# Fitting a nanobody to a Sphingopyxis DUF1579 protein

A loop tryptophan is the most distinctive residue of this site on the DUF1579 domain-containing protein from Sphingopyxis. The starting nanobody surrounded it with framework and CDR side chains, while CDR3 also reached a group of aromatic residues on the target's strands. All structures and binding changes described here were predicted by computation, not measured.

Target: MPDPLDMTGLWTGRYWYPEPWEPATGFVATINDNAGSLSGTTTEASDLIDGDERADIRGIRVGTAVSFHKYYDGDGAYGHSVTYDGVLSRDGQQVEGHWAIDDYSGAFLMYRNLQSVQHEELEESAEIDVT

Starting nanobody: DVQLVESGGGLVQPGGSLRLSCAASGRTFGILAEGWFRQAPGKEREFIGAIYVNEEEEYYALSEKGRFTISRDNSKNTLYLQMNSLRPEDTAVYYCAAVKKIRRGQIRKYYWGQGTLVTVSS

This is the structural model for those sequences.
């Protein structure tokens, strides 16, 4: 029986900075989930120059709890990693949480199969965090 | 590594106009956006608006739309804030700020000027 929480596949995501003047940054992730051992890559558009920036991810999923590091290519003093901690939805289609670099942090969201996901009208639909 | 210097503040009567300037110098490569903030006595710093340098798109805080205009002269590396129809409530120290991408990835660094005082009084 396929595990609905298996994160293997292609994900679309965005992350936000805490400052009011910065737009969200979109990214695409390709993830392998081997019994909760997460690995993969991300690609995002560069803010400054032509082309994309690539990063590797490695982490862990335990049930719906998701934790991974994202490592940007940049040897020596200019390389860095970002911690991502989030919660995978019960239907396995969305992860939301926050990223951090030391004490600097913001929100993120990743999703797949968005065309099959609808905004559900619940009794508190204005506060739906996604289903 | 980036220096921002505001100028153009001063005393102005209600209903008047004032143009603030912010000259950027130093290692300005990698600046993504430049913006204006203000802080009135006893209040928190308030975002006014910003311009994205590479895309030349303008953002404004909703309450300031229509009275304030942000612009940039790329040849002079200078950001401007044109303020019209000034009110006593606009009295504040006005700050220029920049956000810079200092390396590949997700890290940002922020730079602030020392501020220029604008006083609006009859």
């Amino acid at each position: 029986m396929p595990d609905p929480l298996d994160m293997t596949g292609l994900w679309t995501g965005r992350y936000w900075y805490p400052e009011p003047w910065e737009p969200a940054t979109g990214f695409v992730a390709t993830i392998n989930d081997n019994a909760g051992s997460l690995s993969g890559t991300t690609t995002e558009a560069s803010d400054l120059i032509d082309g994309d920036e690539r990063a590797d991810i490695r982490g862990i999923r335990v049930g719906t709890a998701v934790s991974f590091h994202k490592y940007y290519d940049g040897d020596g003093a200019y390389g860095h990693s970002v911690t991502y901690d989030g919660v995978l939805s019960r239907d396995g289609q969305q992860v939301e949480g926050h990223w951090a670099i030391d004490d600097y942090s913001g929100a993120f969201l990743m999703y797949r199969n968005l065309q099959s996901v609808q905004h559900e009208e619940l009794e508190e639909s204005a506060e739906i965090d996604v289903t | 590594d980036v220096q921002l210097v505001e100028s153009g503040g001063g005393l102005v009567q209600p209903g008047g106009s004032l143009r603030l300037s912010c000259a950027a110098s130093g290692r300005t490569f990698g600046i993504l956006a430049e913006g204006w903030f203000r802080q009135a006595p006893g209040k928190e710093r308030e975002f006014i608006g910003a311009i994205y340098v590479n895309e030349e798109e303008e953002y404004y805080a909703l309450s300031e739309k229509g009275r304030f205009t942000i612009s940039r002269d790329n040849s002079k590396n200078t950001l401007y804030l044109q303020m019209n129809s000034l009110r006593p409530e606009d009295t504040a120290v006005y700050y220029c700020a920049a956000v810079k991408k200092i390396r590949r990835g997700q890290i940002r660094k922020y730079y602030w000027g020392q501020g220029t005082l604008v006083t609006v009084s009859s």

Numbering is sequential along each chain and follows no antibody scheme. All edits were made in the binder.

## CDR2 at the tryptophan loop

The first design carried Tyr52Lys. The tyrosine had rested against target Trp21 and Pro23 and hydrogen-bonded to the Trp21 backbone. Predicted affinity rose, and the edit was kept. Lysine touched both residues without that hydrogen bond, and the pose shifted, adding a salt bridge from binder Lys101 to target Glu44. A slimmer, flexible side chain may have let the binder settle more favorably.

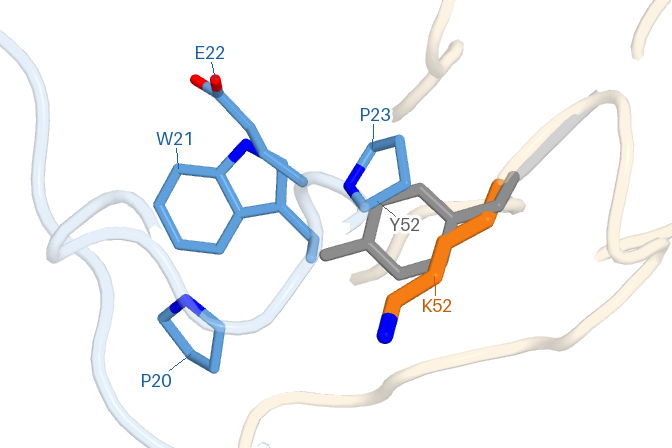
Tyr52Lys beside target Trp21 and Pro23, with the old binder laid onto the new pose, the old side chain gray, the new one orange and target residues blue. The close-ups each come from a single predicted structure, whose polar contacts are dashed; the text counts only contacts that most of the models share.

## CDR3 against the strands

Ile107Thr changed a side chain lying against target His80 and Ile101. The result was a large predicted loss, so isoleucine stayed. Threonine only grazed Ile101, and was probably too small and polar to cover this patch.

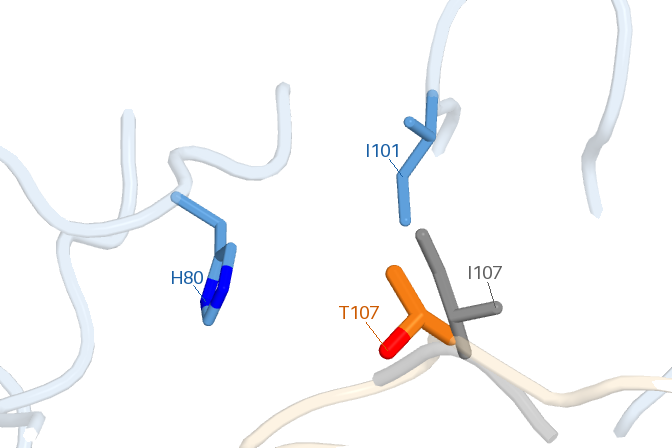
Ile107Thr with target His80 and Ile101.

Next came Arg104Lys, at a residue whose backbone hydrogen-bonded to target Glu53. Predicted binding was essentially unchanged, and arginine was retained. Lysine leaned on Glu53 and bonded to the backbone of target Asp73, suggesting that either long, positive side chain suited these acidic surroundings.

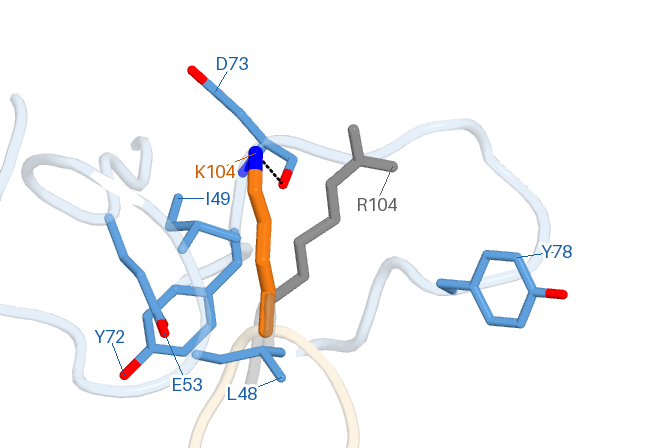
Arg104Lys near target Glu53, Tyr72 and Asp73.

## The CDR2 and CDR1 rim

Glu55Asp shortened a CDR2 residue that just brushed target Pro23. Predicted affinity fell, and the edit was dropped. Aspartate had no lasting contact, and two CDR3 interactions disappeared: Lys101 with target Glu44, and Arg103 with target Leu48. The cost may therefore have been indirect.

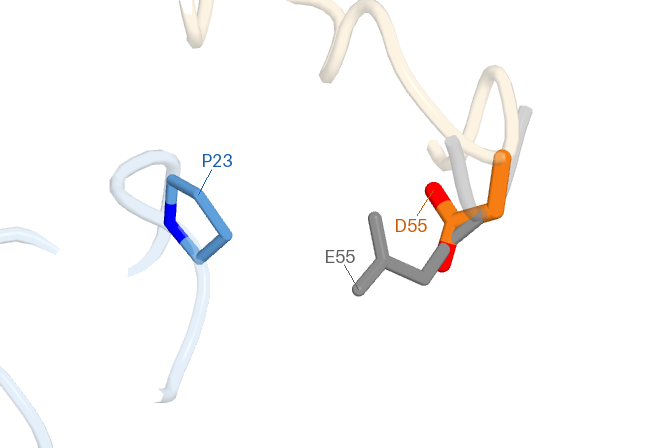
Glu55Asp beside target Pro23.

In CDR1, Gly30Lys added a side chain where glycine had faintly touched target Asp47. Predicted binding was much weaker, and glycine remained. Lysine reached target Leu48 and Ile49, but the pose moved and binder Arg103 lost Leu48. The lysine may have competed with CDR3 for room, or the loop may have needed glycine's flexibility.

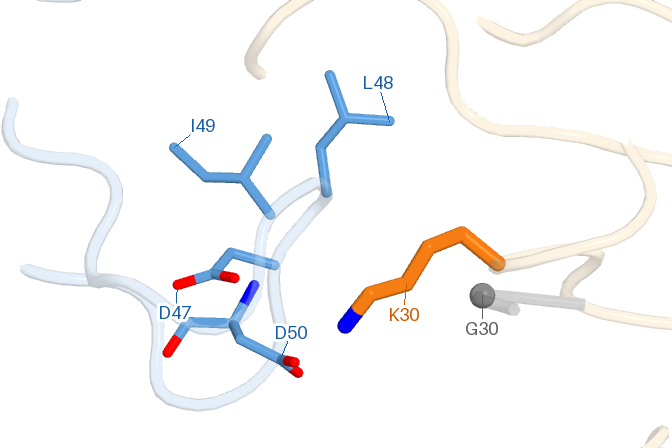
Gly30Lys alongside target Asp47, Leu48 and Ile49.

## CDR3 from the tryptophan loop to the aromatic patch

One design combined Val99Ser/Ile107Leu. The valine had contacted target Glu22, and the isoleucine target His80 and Ile101. Together the edits gave a predicted gain, making this the best design so far. Serine hydrogen-bonded to Glu22, while leucine lay against target Ile101 and Tyr104. A hydroxyl suits a carboxylate, and leucine preserves hydrophobic bulk, so either could have helped; neither was tried alone.

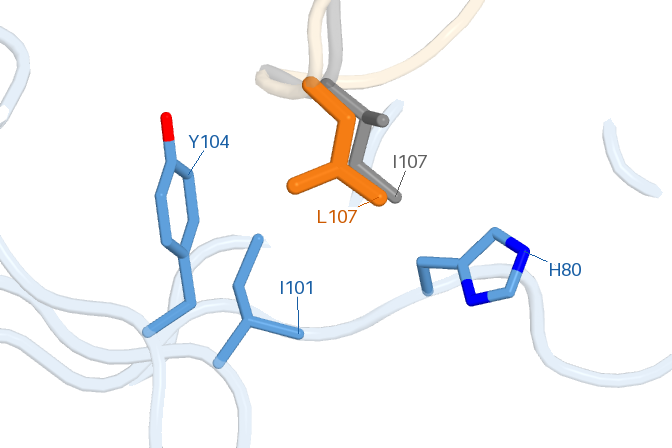
The Ile107Leu edit among target His80, Ile101 and Tyr104.

Gly105Pro/Gln106Pro changed two neighbors. The glycine had skimmed target Glu44, Glu53 and Tyr72. The glutamine had nestled among target Tyr15, Tyr72, Val82 and Trp99, hydrogen-bonding to Lys70 and Tyr84 and, through its backbone, to Tyr17. Predicted affinity fell sharply, and both edits were discarded. The prolines still made plenty of contact, but glutamine's hydrogen bonds vanished, as did the links from binder Lys101 and Arg104 to target Glu53. Nonpolar contact apparently could not replace those polar interactions.

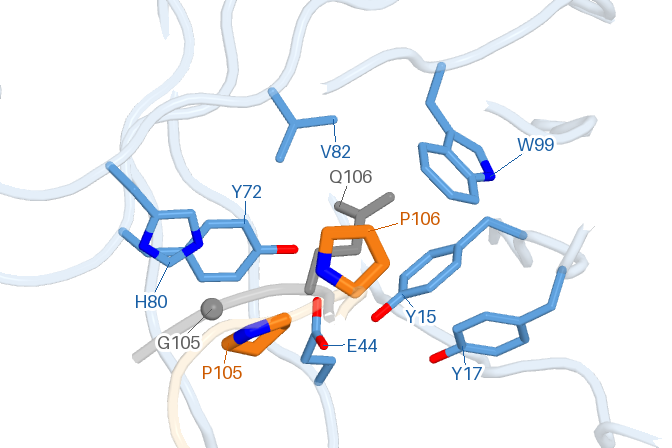
Gly105Pro/Gln106Pro amid target Tyr15, Tyr17, Tyr72, His80 and Trp99.

Gln106Pro was then tried alone, replacing the same glutamine in the aromatic patch. Predicted binding was weaker than for the best design so far, so glutamine stayed. Proline touched target Tyr17, Val82 and Trp99, but it has neither a side-chain amide nor a backbone NH, which probably explains the loss. The steeper fall for the pair suggests that Gly105Pro had added a cost of its own.

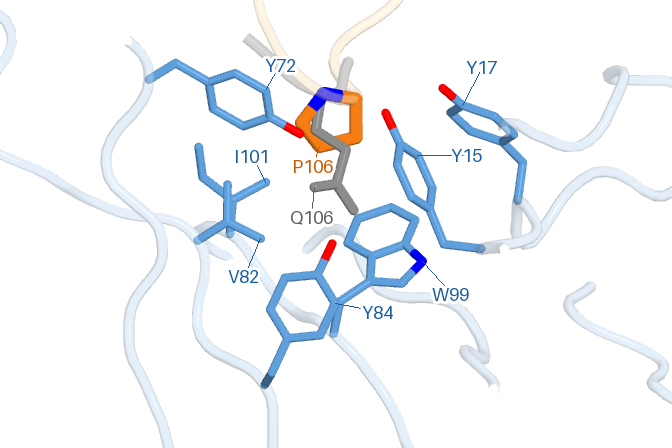
Gln106Pro surrounded by target Tyr17, Val82, Tyr84 and Trp99.

## CDR1 at the tryptophan loop

Ala33Val enlarged a residue in light contact with target Trp21, Glu22 and Pro23. Predicted affinity held about level, and the edit was not carried forward. Valine sat more firmly against Trp21 and Glu22, but binder Phe29 and Leu32 lost their respective contacts with target Asp47 and Pro23, perhaps cancelling the benefit.

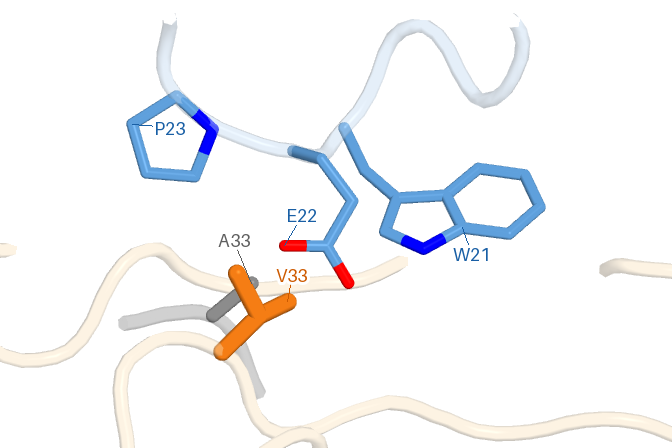
Ala33Val facing target Trp21, Glu22 and Pro23.

## CDR3 beside target Leu48

Lys101Pro replaced a lysine that formed salt bridges with target Glu44 and Glu53. Predicted binding grew stronger, and proline joined the best design so far. It rested against target Leu48. Exposed salt bridges often contribute little because water competes for the charges, so a nonpolar contact and a stiffer loop may have been worth more.

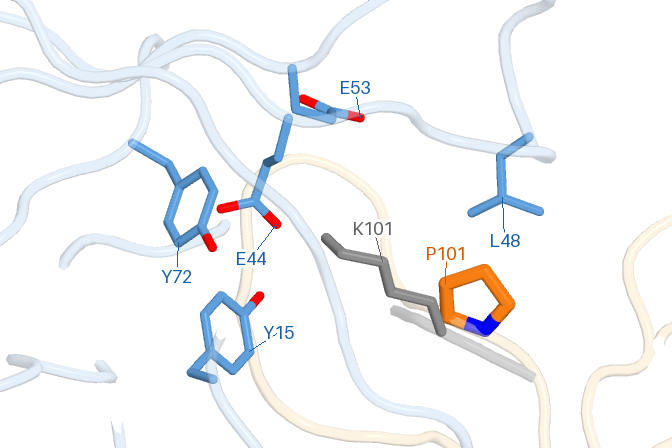
Lys101Pro with target Glu44, Leu48 and Glu53.

Next door, Lys100Gly removed a side chain with only a glancing contact to target Leu48. A large predicted loss followed, and lysine was retained. Glycine made no stable contact, and binder Leu107 left target Tyr104, although new hydrogen bonds appeared elsewhere. These contacts do not explain the size of the loss; a looser CDR3 is one possibility.

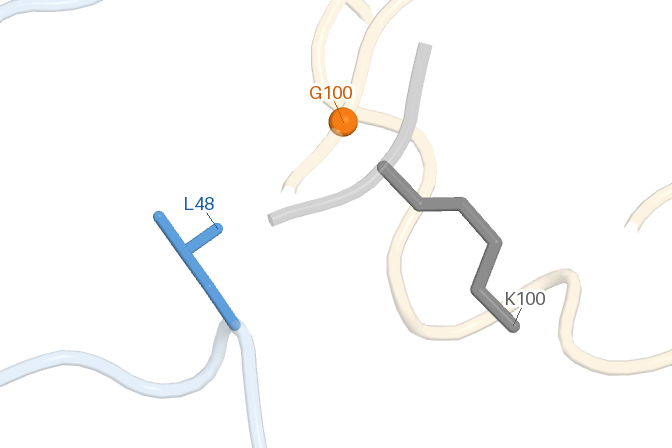
Lys100Gly near target Leu48.

## Around the tryptophan loop and target Tyr104

Tyr59His/Ser99Ala altered a tyrosine lying against target Pro20 and the serine bonded to target Glu22. Predicted affinity dropped steeply, and neither edit was kept. No reliable pose emerged, so the new contacts are unknown. Alanine cannot make serine's hydrogen bond, but the histidine could also have been responsible.

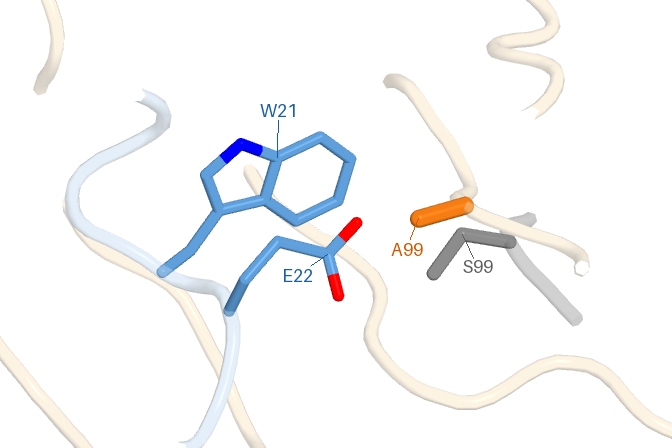
The Ser99Ala edit beside target Trp21 and Glu22.

In Leu107Arg/Tyr110Asn, the leucine had covered target Ile101 and Tyr104, and the tyrosine had hydrogen-bonded to target Trp21 and Glu22. Predicted binding was far weaker, and the pair was set aside. In a shifted pose, arginine bonded to the Ile101 backbone and still touched Tyr104, while asparagine engaged target Glu19. Placing charge on a hydrophobic patch, losing the tyrosine's bonds, or both may have caused the loss.

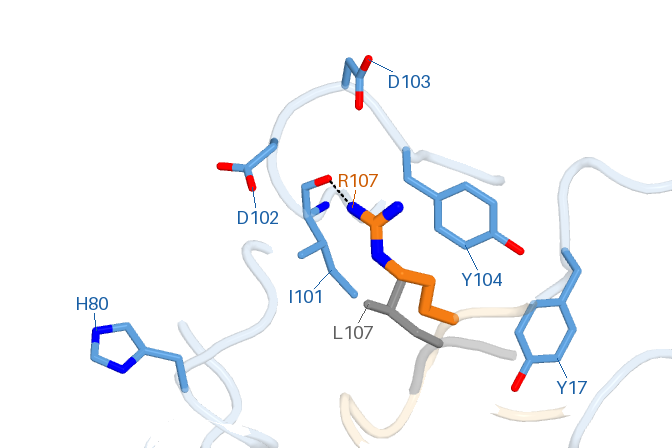
The Leu107Arg edit with target Ile101, Asp102, Asp103 and Tyr104.

Lys52Ile revisited the residue lying along target Trp21 and Pro23. The predicted loss was large, so lysine stayed. The binder could not be placed with confidence, leaving no contacts to interpret. Unlike tyrosine and lysine, isoleucine branches right beside the backbone and lacks a polar tip, and either difference might have mattered.

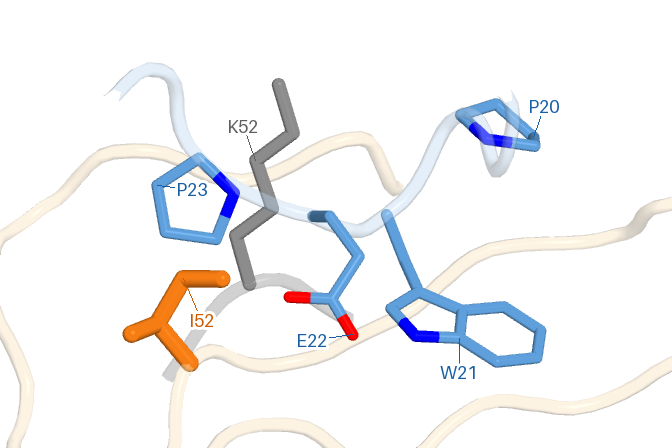
Lys52Ile at the target loop from Pro20 to Pro23.

## CDR3 at target Leu48 and Ile49

Arg103His replaced an arginine lying against target Leu48 and Ile49. Predicted affinity fell a long way, and the edit was rejected. Histidine met target Tyr72 instead, the pose shifted, and binder Arg104 and Gln106 lost interactions with target Glu53 and Tyr15, respectively. Arginine's long aliphatic stem probably fitted the two hydrophobic residues better than a compact ring.

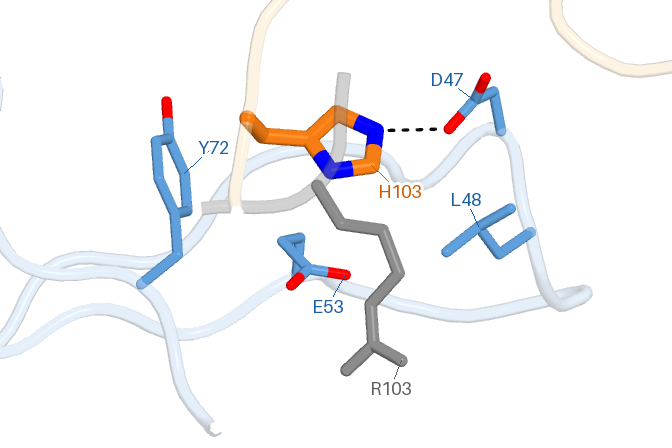
Arg103His near target Leu48, Glu53 and Tyr72, with the old binder laid onto the new pose.

## The whole interface

The best design overall was Tyr52Lys/Val99Ser/Lys101Pro/Ile107Leu. Its predicted binding was much stronger than the starting nanobody's, and its interface was modelled with confidence.

Final nanobody: DVQLVESGGGLVQPGGSLRLSCAASGRTFGILAEGWFRQAPGKEREFIGAIKVNEEEEYYALSEKGRFTISRDNSKNTLYLQMNSLRPEDTAVYYCAASKPIRRGQLRKYYWGQGTLVTVSS

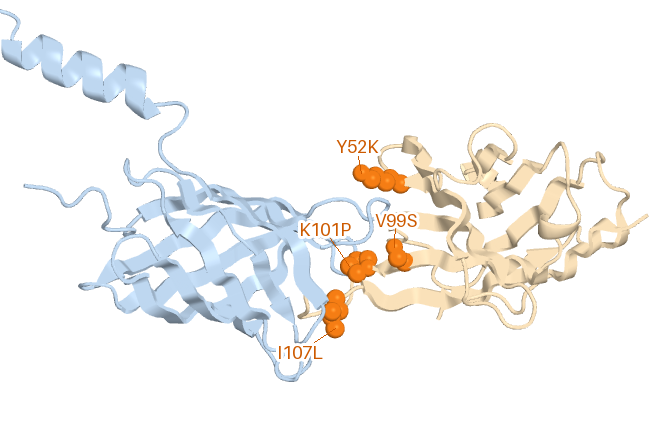
The final complex, with the target pale blue, the binder pale orange and the side chains that differ from the start as orange spheres.

The predictions favor a binder that holds both the tryptophan loop and the aromatic patch. Binder Ala33, Phe37, Phe47 and Ala50 enclosed target Trp21, helped by a long, flexible lysine at 52. The hydroxyl-bearing binder residues Ser99 and Tyr110 bonded to target Glu22, although neither was assessed alone.

Along CDR3, the predictions favor proline at 101 and arginine at 103 against target Leu48, and a long positive residue at 104. They also favor a hydrogen-bonding glutamine at 106 among the aromatics, and a sizeable aliphatic side chain at 107 against target Ile101. They argue against lysine at binder position 30, isoleucine at 52, aspartate at 55, glycine at 100, histidine at 103, threonine at 107, and proline at 106, especially with another at 105.